Fitting a helical minibinder to a bacterial EIIB domain

The site on this bacterial PTS EIIB type-2 domain-containing protein posed a problem of mixed chemistry. Nonpolar side chains lay among acidic and other polar groups, on a surface formed by a helix and nearby loops. Covering such a surface displaces water, and the polar groups that lose it need new partners.

The target sequence was: MAKKFIVGVTACQIGIAHTFMAAESLAQALEELGCEAKIETQGATGAENVVTEEDIAHADGAIIAADVKIKGKERFDPVPTLVCKTKEVMTVAAAKSVVEELLEAIN

The starting minibinder, 76 residues long, was: SEEEEYEEIIKEYPEAVQERAKKIAEKIKKAGLVDPKTINRIVSDFRRAMREGDYEKAGESFIVLIILELILKAQQ

Computed backbone of the complex, before any changes:
């Protein structure tokens, strides 16, 4: 049991391109940095891969990448959470910078 | 603007990728298939391509999603 488990949520105004690019970039960045990841998307078709109470109980931290108010933001109150805009995590490289910032704050 | 930001992103891809993506999006629009099922399929294709390191296919799928988003915004 050595990996950190990081949860997250992405959301943008229409809930298509930015939402899914941010989610994939974050997930890949987390995996490349040795973390387990679960990224919820709150997109045009509804919420997918929803972060549960059990996930939060096991999470070491969270990243919210959103351009709009997300549903259920209070779920993340118990864990260290970094908040940013989707445009800050549109590439794996940019997402790594955000993840590194969170991981530094956790340690 | 958001449209200008999207155009800048699209221009980073090879023109062949841009052209294929535009043709795909046009077919989807003409068929009346700008709907959740089609969007989820393209998202699935994008995610698979990223995981497999197929960055031409990933770029193609991403540009299709951008164009579909712009189409939806233009209809509002």
């Amino acid at each position: 049991m050595a990996k950190k488990f990081i949860v997250g949520v992405t959301a943008c105004q229409i809930g298509i391109a930015h939402t899914f690019m941010a989610a994939e970039s974050l997930a890949q960045a987390l995996e490349e940095l040795g973390c387990e990841a679960k990224i919820e998307t709150q997109g045009a078709t509804g919420a997918e891969n929803v972060v549960t109470e059990e996930d939060i109980a096991h999470a070491d931290g969270a990243i919210i990448a959103a351009d709009v108010k997300i549903k259920g933001k209070e779920r993340f109150d118990p864990v260290p959470t970094l908040v940013c805009k989707t445009k800050e995590v549109m590439t794996v490289a940019a997402a790594k910078s955000v993840v590194e910032e969170l991981l530094e704050a956790i340690n | 603007s958001e449209e200008e930001e999207y155009e800048e992103i699209i221009k980073e891809y090879p023109e062949a990728v841009q052209e294929r993506a535009k043709k795909i999006a046009e077919k989807i629009k003409k068929a009346g298939l700008v709907d959740p099922k089609t969007i989820n399929r393209i998202v699935s294709d994008f995610r698979r391509a990223m995981r497999e390191g197929d960055y031409e296919k990933a770029g193609e799928s991403f540009i299709v999603l951008i164009i579909l988003e712009l189409i939806l915004k233009a209809q509002q």

All structures and outcomes here came from computation, and none of the binders was made or assayed. At each step, a script mutated the working design, meaning the best so far, and the variant was compared with it. Target residues are identified as such, and all others belong to the binder.

The first step changed I to E at position 9, in helix 1, and V to A at position 43, in helix 3. The starting design had no reliable placement on the target, so the old residues had no assignable contacts. The variant ranked far better and became the working design. E9 lay against target H18 and hydrogen-bonded to it, while A43 met target F20. A polar anchor and a smaller side chain beside the aromatic ring may both have helped, but their effects were not separated.

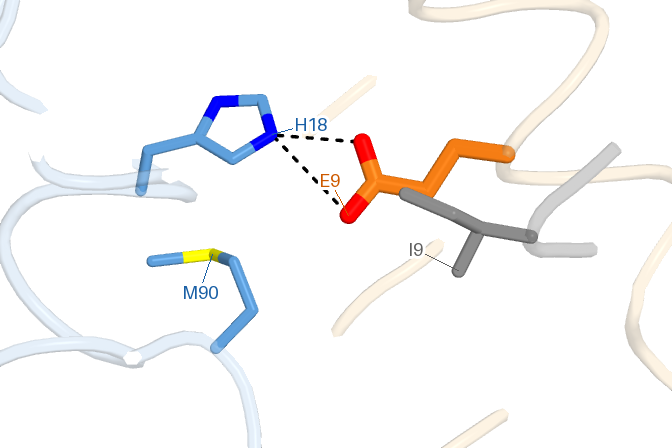
I to E at position 9, with the old side chain gray, the new one orange, and target H18 and M90 blue. The close-ups each come from a single predicted structure, whose polar contacts are dashed; the discussion ignores those that don't recur across predictions.

Step 2 changed E to F at position 69, in helix 4, where the glutamate touched target I14 and I16 and hydrogen-bonded to the backbone of target A17. This was predicted to be severely damaging. The binder could no longer be placed with confidence, perhaps because a bulky ring could not replace that hydrogen bond.

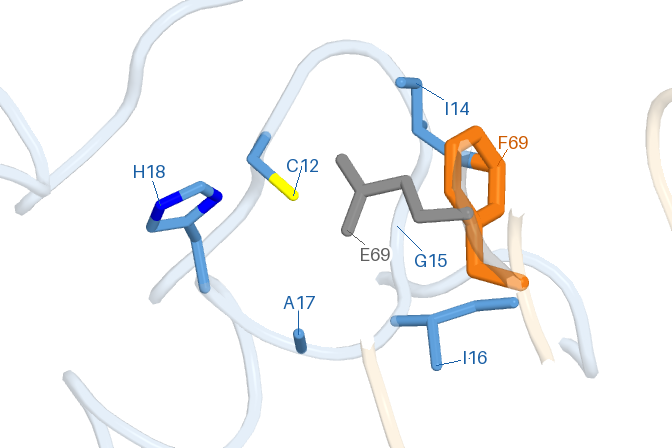
E to F at position 69, beside target residues C12 through H18.

Step 3 changed R to Y at position 51, in helix 3. The arginine formed salt bridges with target E24 and E31. The variant ranked worse. Tyrosine only grazed target Q28, and the loss of a positive charge facing two carboxylates was the likely cause.

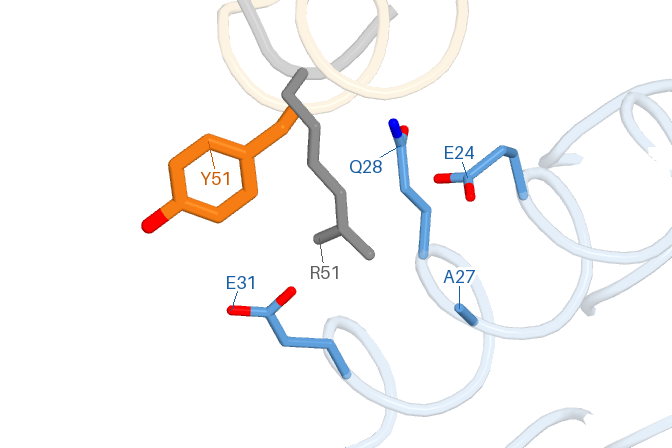
R to Y at position 51, with target E24, A27, Q28 and E31.

Step 4 changed E to L at position 69, again replacing the contact with target I14, I16 and the A17 backbone. It ranked far worse, and no dependable complex emerged. Leucine might have suited the isoleucines, so the result suggested that this position needed a hydrogen-bond acceptor.

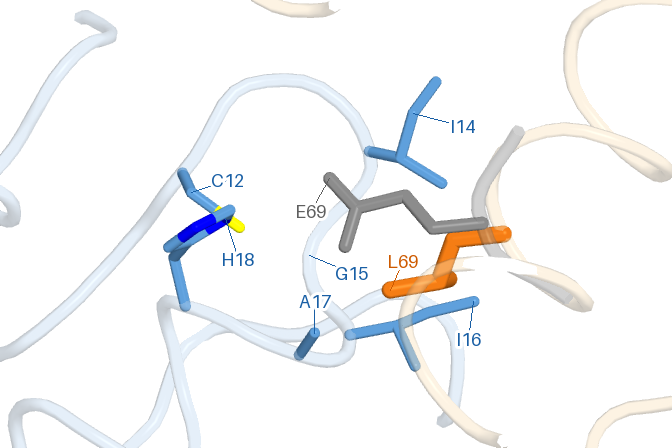
E to L at position 69, laid onto the earlier design's pose beside target C12 through H18.

In step 5, F to K at position 62 replaced a helix 4 ring that rested on target A17 and M21. The predicted damage was large. The binder's placement became uncertain, plausibly because lysine brought a charge into a nonpolar contact.

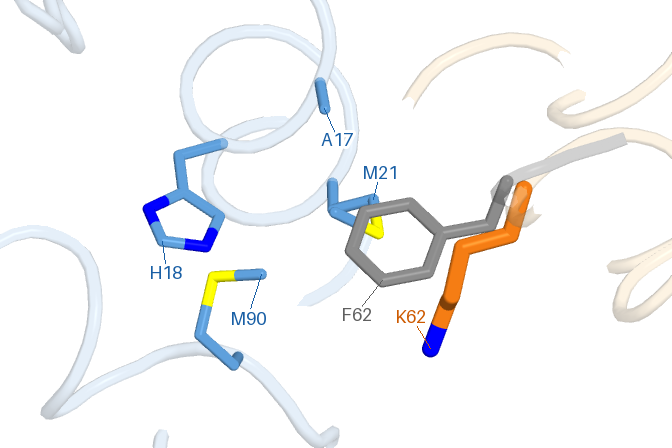
F to K at position 62, with target A17, H18, M21 and M90.

Step 6 combined E to T at position 2, I to L at position 39 and A to Y at position 43. E2, in helix 1, brushed target Q13, while in helix 3, I39 touched target I16 and T45 and A43 touched target F20. Together they ranked worse. T2 had no lasting contact, whereas L39 and Y43 kept the same partners. R47 gained a salt bridge to target E24, but F46 lost target F20. Crowding by tyrosine was one possible explanation, although no mutation was isolated.

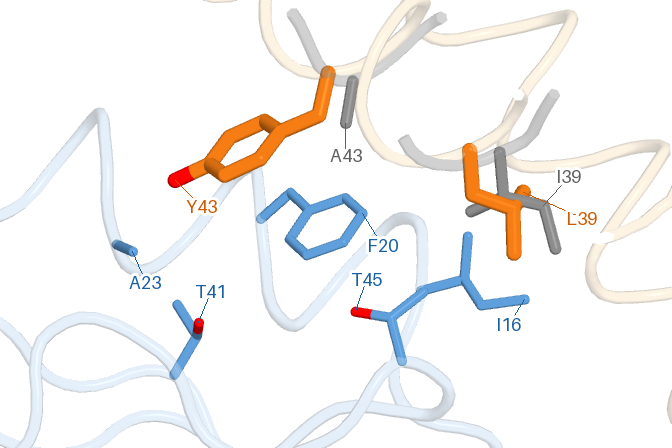
I to L at position 39 and A to Y at position 43, near target I16, F20 and T45.

Step 7 changed M to D at position 50 and R to S at position 51. Both helix 3 residues lay against target E24, and R51 also paired with target E31. The variant ranked far worse and had no credible binding arrangement. Adding a negative charge while removing a positive one probably set up repulsion with this acidic patch.

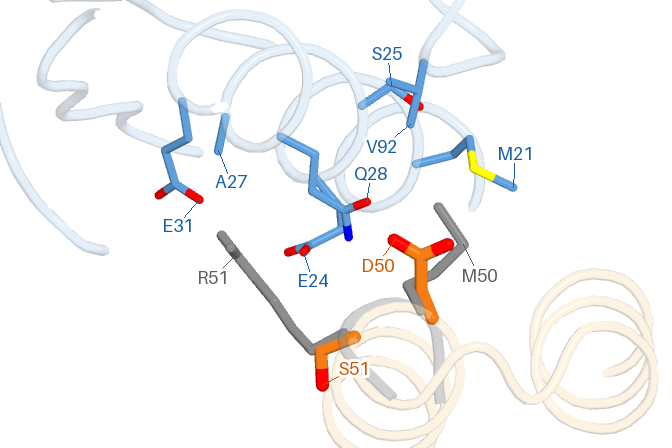
M to D at position 50 and R to S at position 51, laid onto the earlier design's pose near target M21, E24, Q28 and E31.

Step 8 changed A to E at position 16, a helix 2 site with no regular target contact. The ranking was essentially unchanged, and the mutation was not kept. Glutamate likewise stayed clear of the target, which probably explained the tolerance.

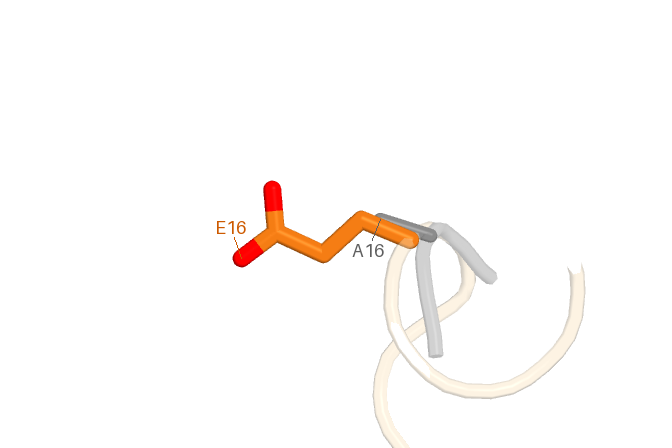
A to E at position 16, with no target residue close enough to draw.

Step 9 changed L to W at position 65, in helix 4, where leucine sat against target I16 and A17. This was predicted to be highly damaging. No trustworthy placement remained, suggesting that the large indole ring did not fit.

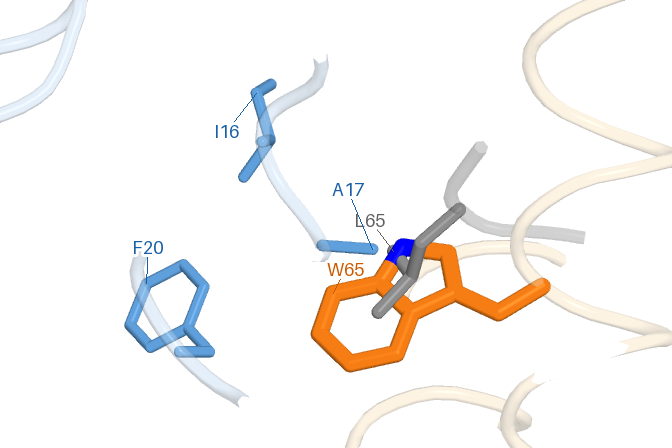
L to W at position 65, with target I16, A17 and F20.

Step 10 paired Y to N at position 6, in helix 1, with F to M at position 46, in helix 3. Y6 leaned on target H18, and F46 on target F20 and M21. The pair ranked about the same and was set aside. M46 kept both partners, but N6 scarcely reached target H18, E9 no longer packed against it, and N40 lost a hydrogen bond to target T45. New contacts from M50 to target M21 and from F62 to target H18 may have compensated.

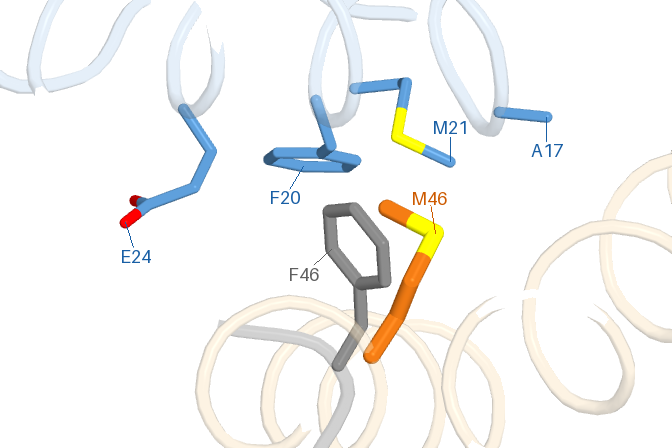
F to M at position 46, with target A17, F20, M21 and E24.

Step 11 changed K to I at position 73, in helix 4, where lysine lay against target I14. The mutation was predicted to be advantageous and was carried forward. I73 kept that contact, and F62 gained one with target H18. A branched hydrocarbon was probably a better neighbour for the target's isoleucine than a flexible, charged chain.

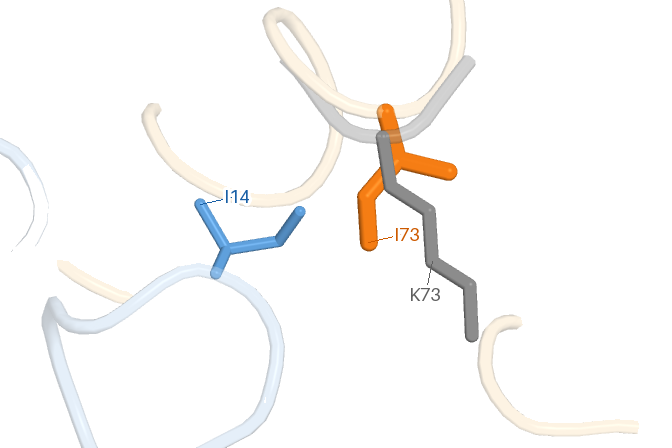
K to I at position 73, beside target I14.

Step 12 changed L to I at position 68, a helix 4 residue without a persistent target contact. It was predicted to be tolerated, with no clear gain, and was not retained. I68 skimmed target I16, F46 reached target E24, and E69 added a hydrogen bond to the target I16 backbone and packing against target A17. F62 lost target M90. These shifts did not explain why the ranking stayed level.

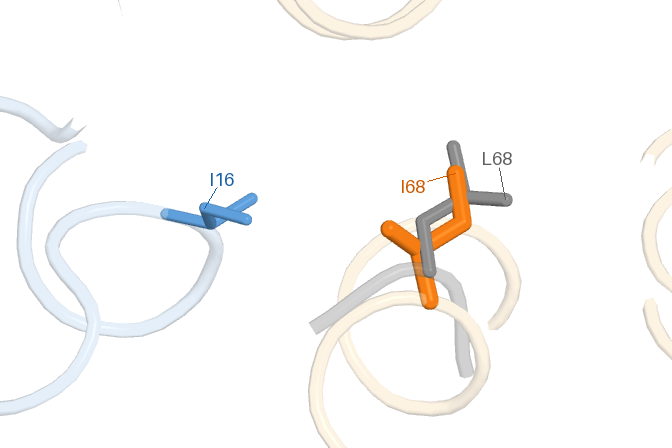
L to I at position 68, beside target I16.

Step 13 changed F to L at position 46, where the ring contacted target F20 and M21. This variant ranked better and became the working design. Leucine held both contacts, and M50 now reached target M21. A compact side chain may have let the helices settle together. However, that M50 contact had also appeared in step 10 without a net gain, so it was an incomplete explanation.

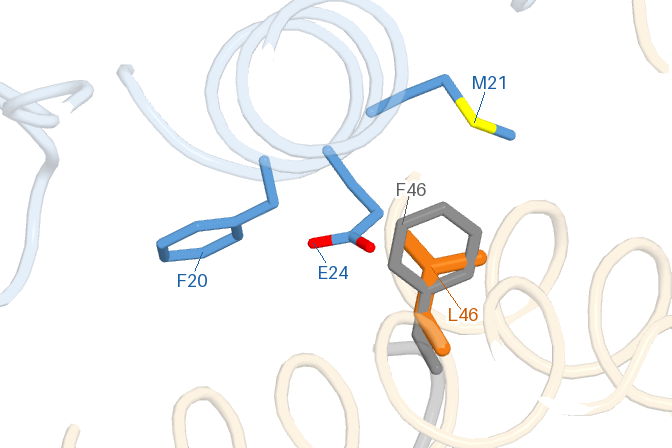
F to L at position 46, with target F20, M21 and E24.

Step 14 combined E to Q at position 2, I to L at position 66, in helix 4, and E to D at position 69. E2 touched target Q13, I66 touched target A17, and E69 met target I14, I16 and the A17 backbone. The variant ranked far better, and all three mutations were kept. Q2 extended its contact to target I14, L66 stayed on target A17, and D69 hydrogen-bonded to the backbone of both target I16 and A17. L72 also gained target I14 and I16. The shorter acid may have drawn helix 4 toward the loop, although the gain could only be assigned to the group.

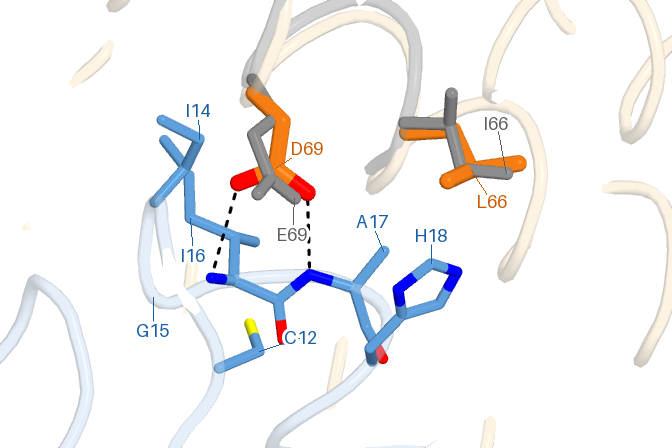
E to D at position 69 and I to L at position 66, beside target C12 and I14 through H18.

Step 15 changed F to Y at position 62, D to L at position 69 and L to R at position 72. F62 covered target A17, H18 and M21, while D69 and L72 met target I14 and I16, with D69 supplying the backbone hydrogen bonds. The combination was predicted to be severely damaging and left the complex poorly defined. Loss of the acid was a likely contributor, given step 4, but the added hydroxyl and positive charge could also have mattered.

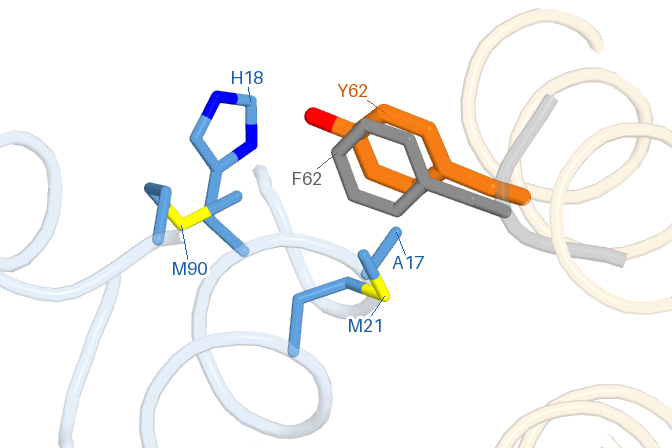
F to Y at position 62, with target A17, H18, M21 and M90.

Step 16 changed I to T at position 42, K to L at position 57 and D to E at position 69. I42, in helix 3, and K57, in helix 4, had no consistent target contacts, whereas D69 bonded to the backbone of target I16 and A17. The result ranked far worse. T42 and L57 remained off the interface, and E69 kept only the target A17 hydrogen bond. M50 gained target S25 and Q28, but I39 lost target F20, and N40 lost its packing against target T45 and its bond to target E48. The longer acid may have shifted the binder, or the other mutations may have disturbed its fold.

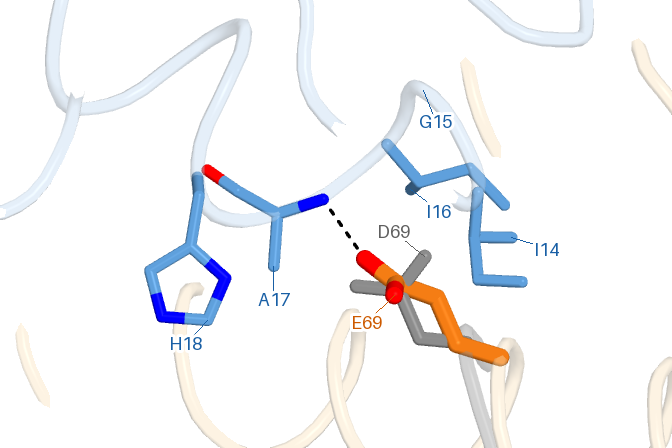
D to E at position 69, beside target I14 through H18.

Step 17 paired P to S at position 36, in helix 3, with L to N at position 66. The old residues touched target T45 and A17, respectively. The pair was predicted to be damaging. S36 retained its partner, but N66 only brushed target A17 and H18, and F62 lost target H18. A polar amide in place of nonpolar packing seemed the likelier cause.

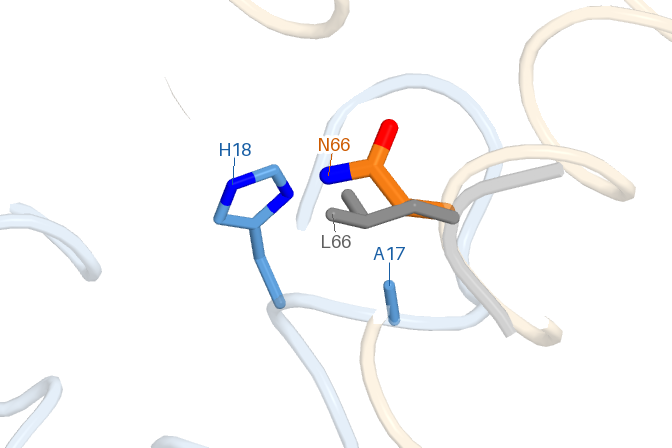
L to N at position 66, with target A17 and H18.

Step 18 changed P to A at position 36 and L to A at position 65, which had contacted target T45 and target I16 and A17, respectively. The variant ranked about level and was not adopted. A36 still met target T45, and A65 kept only target A17. Taken with step 9, this suggested that position 65 accepted a smaller side chain more readily than a larger one.

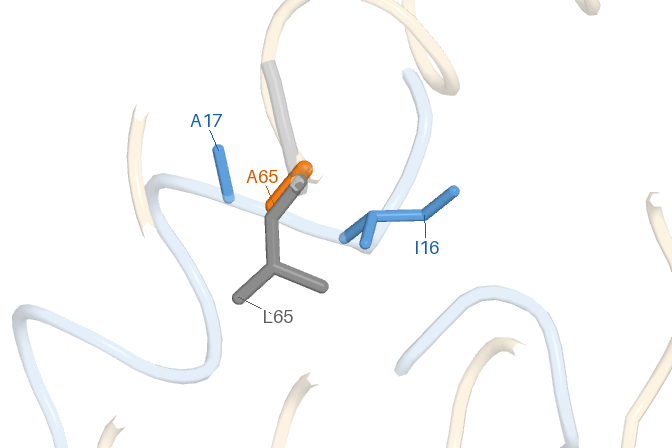
L to A at position 65, with target I16 and A17.

Step 19 changed E to G at position 9, where glutamate touched and hydrogen-bonded to target H18. It ranked worse. Glycine made no sustained contact, and F62 also lost target H18. This supported a role for the glutamate, although glycine may also have loosened helix 1.

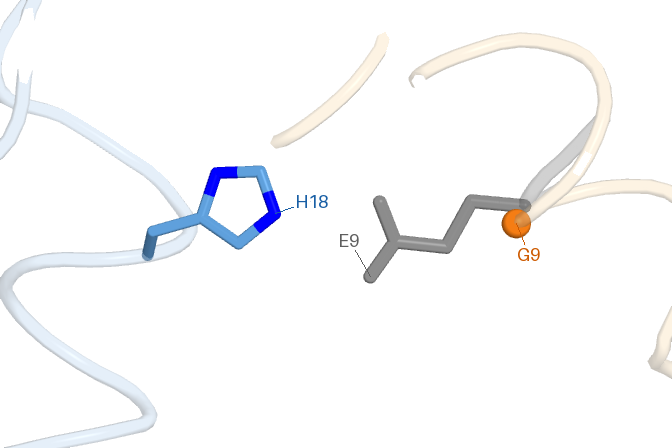
E to G at position 9, beside target H18.

The best design overall was the one from step 14, which ranked far better than the start and had a confidently predicted interface. It carried Q2, E9, A43, L46, L66, D69 and I73 in place of the starting residues.

Its sequence was: SQEEEYEEEIKEYPEAVQERAKKIAEKIKKAGLVDPKTINRIASDLRRAMREGDYEKAGESFIVLLILDLILIAQQ

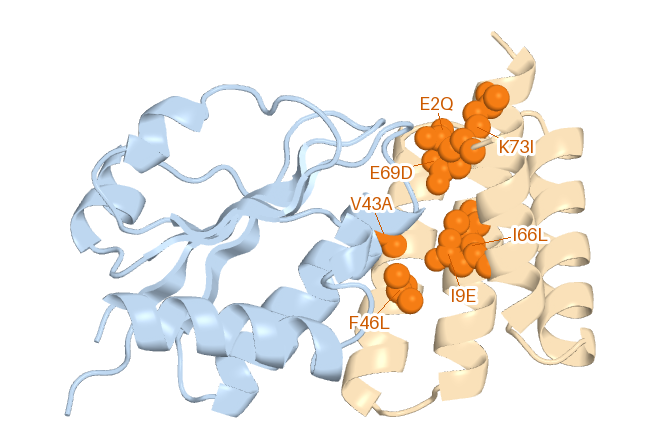
The final complex, with the target pale blue, the binder pale orange and side chains that differ from the start as orange spheres.

The predictions favored a small acidic anchor surrounded by nonpolar packing where the target's loop entered its helix. D69 hydrogen-bonded to the backbone of target I16 and A17, while L65, L66, L72 and I73 covered target I14, I16 and A17. The ring of F62 spanned target A17, H18 and M21. From helix 1, Y6 and the hydrogen-bonding E9 met target H18, and Q2 reached target Q13 and I14.

Along helix 3, the predictions favored small or medium nonpolar residues at positions 39, 43, 46 and 50, facing target F20 and M21. Polar groups flanked them, with N40 bonding to target T45 and E48 and the positive R51 pairing with target E24 and E31. The changes to avoid were a nonpolar residue at 69, lysine at 62, great bulk at 65, glycine at 9 and loss of the charge at 51. Combined mutations also argued, less firmly, against an acid at 50, a polar residue at 66 and a large ring at 43.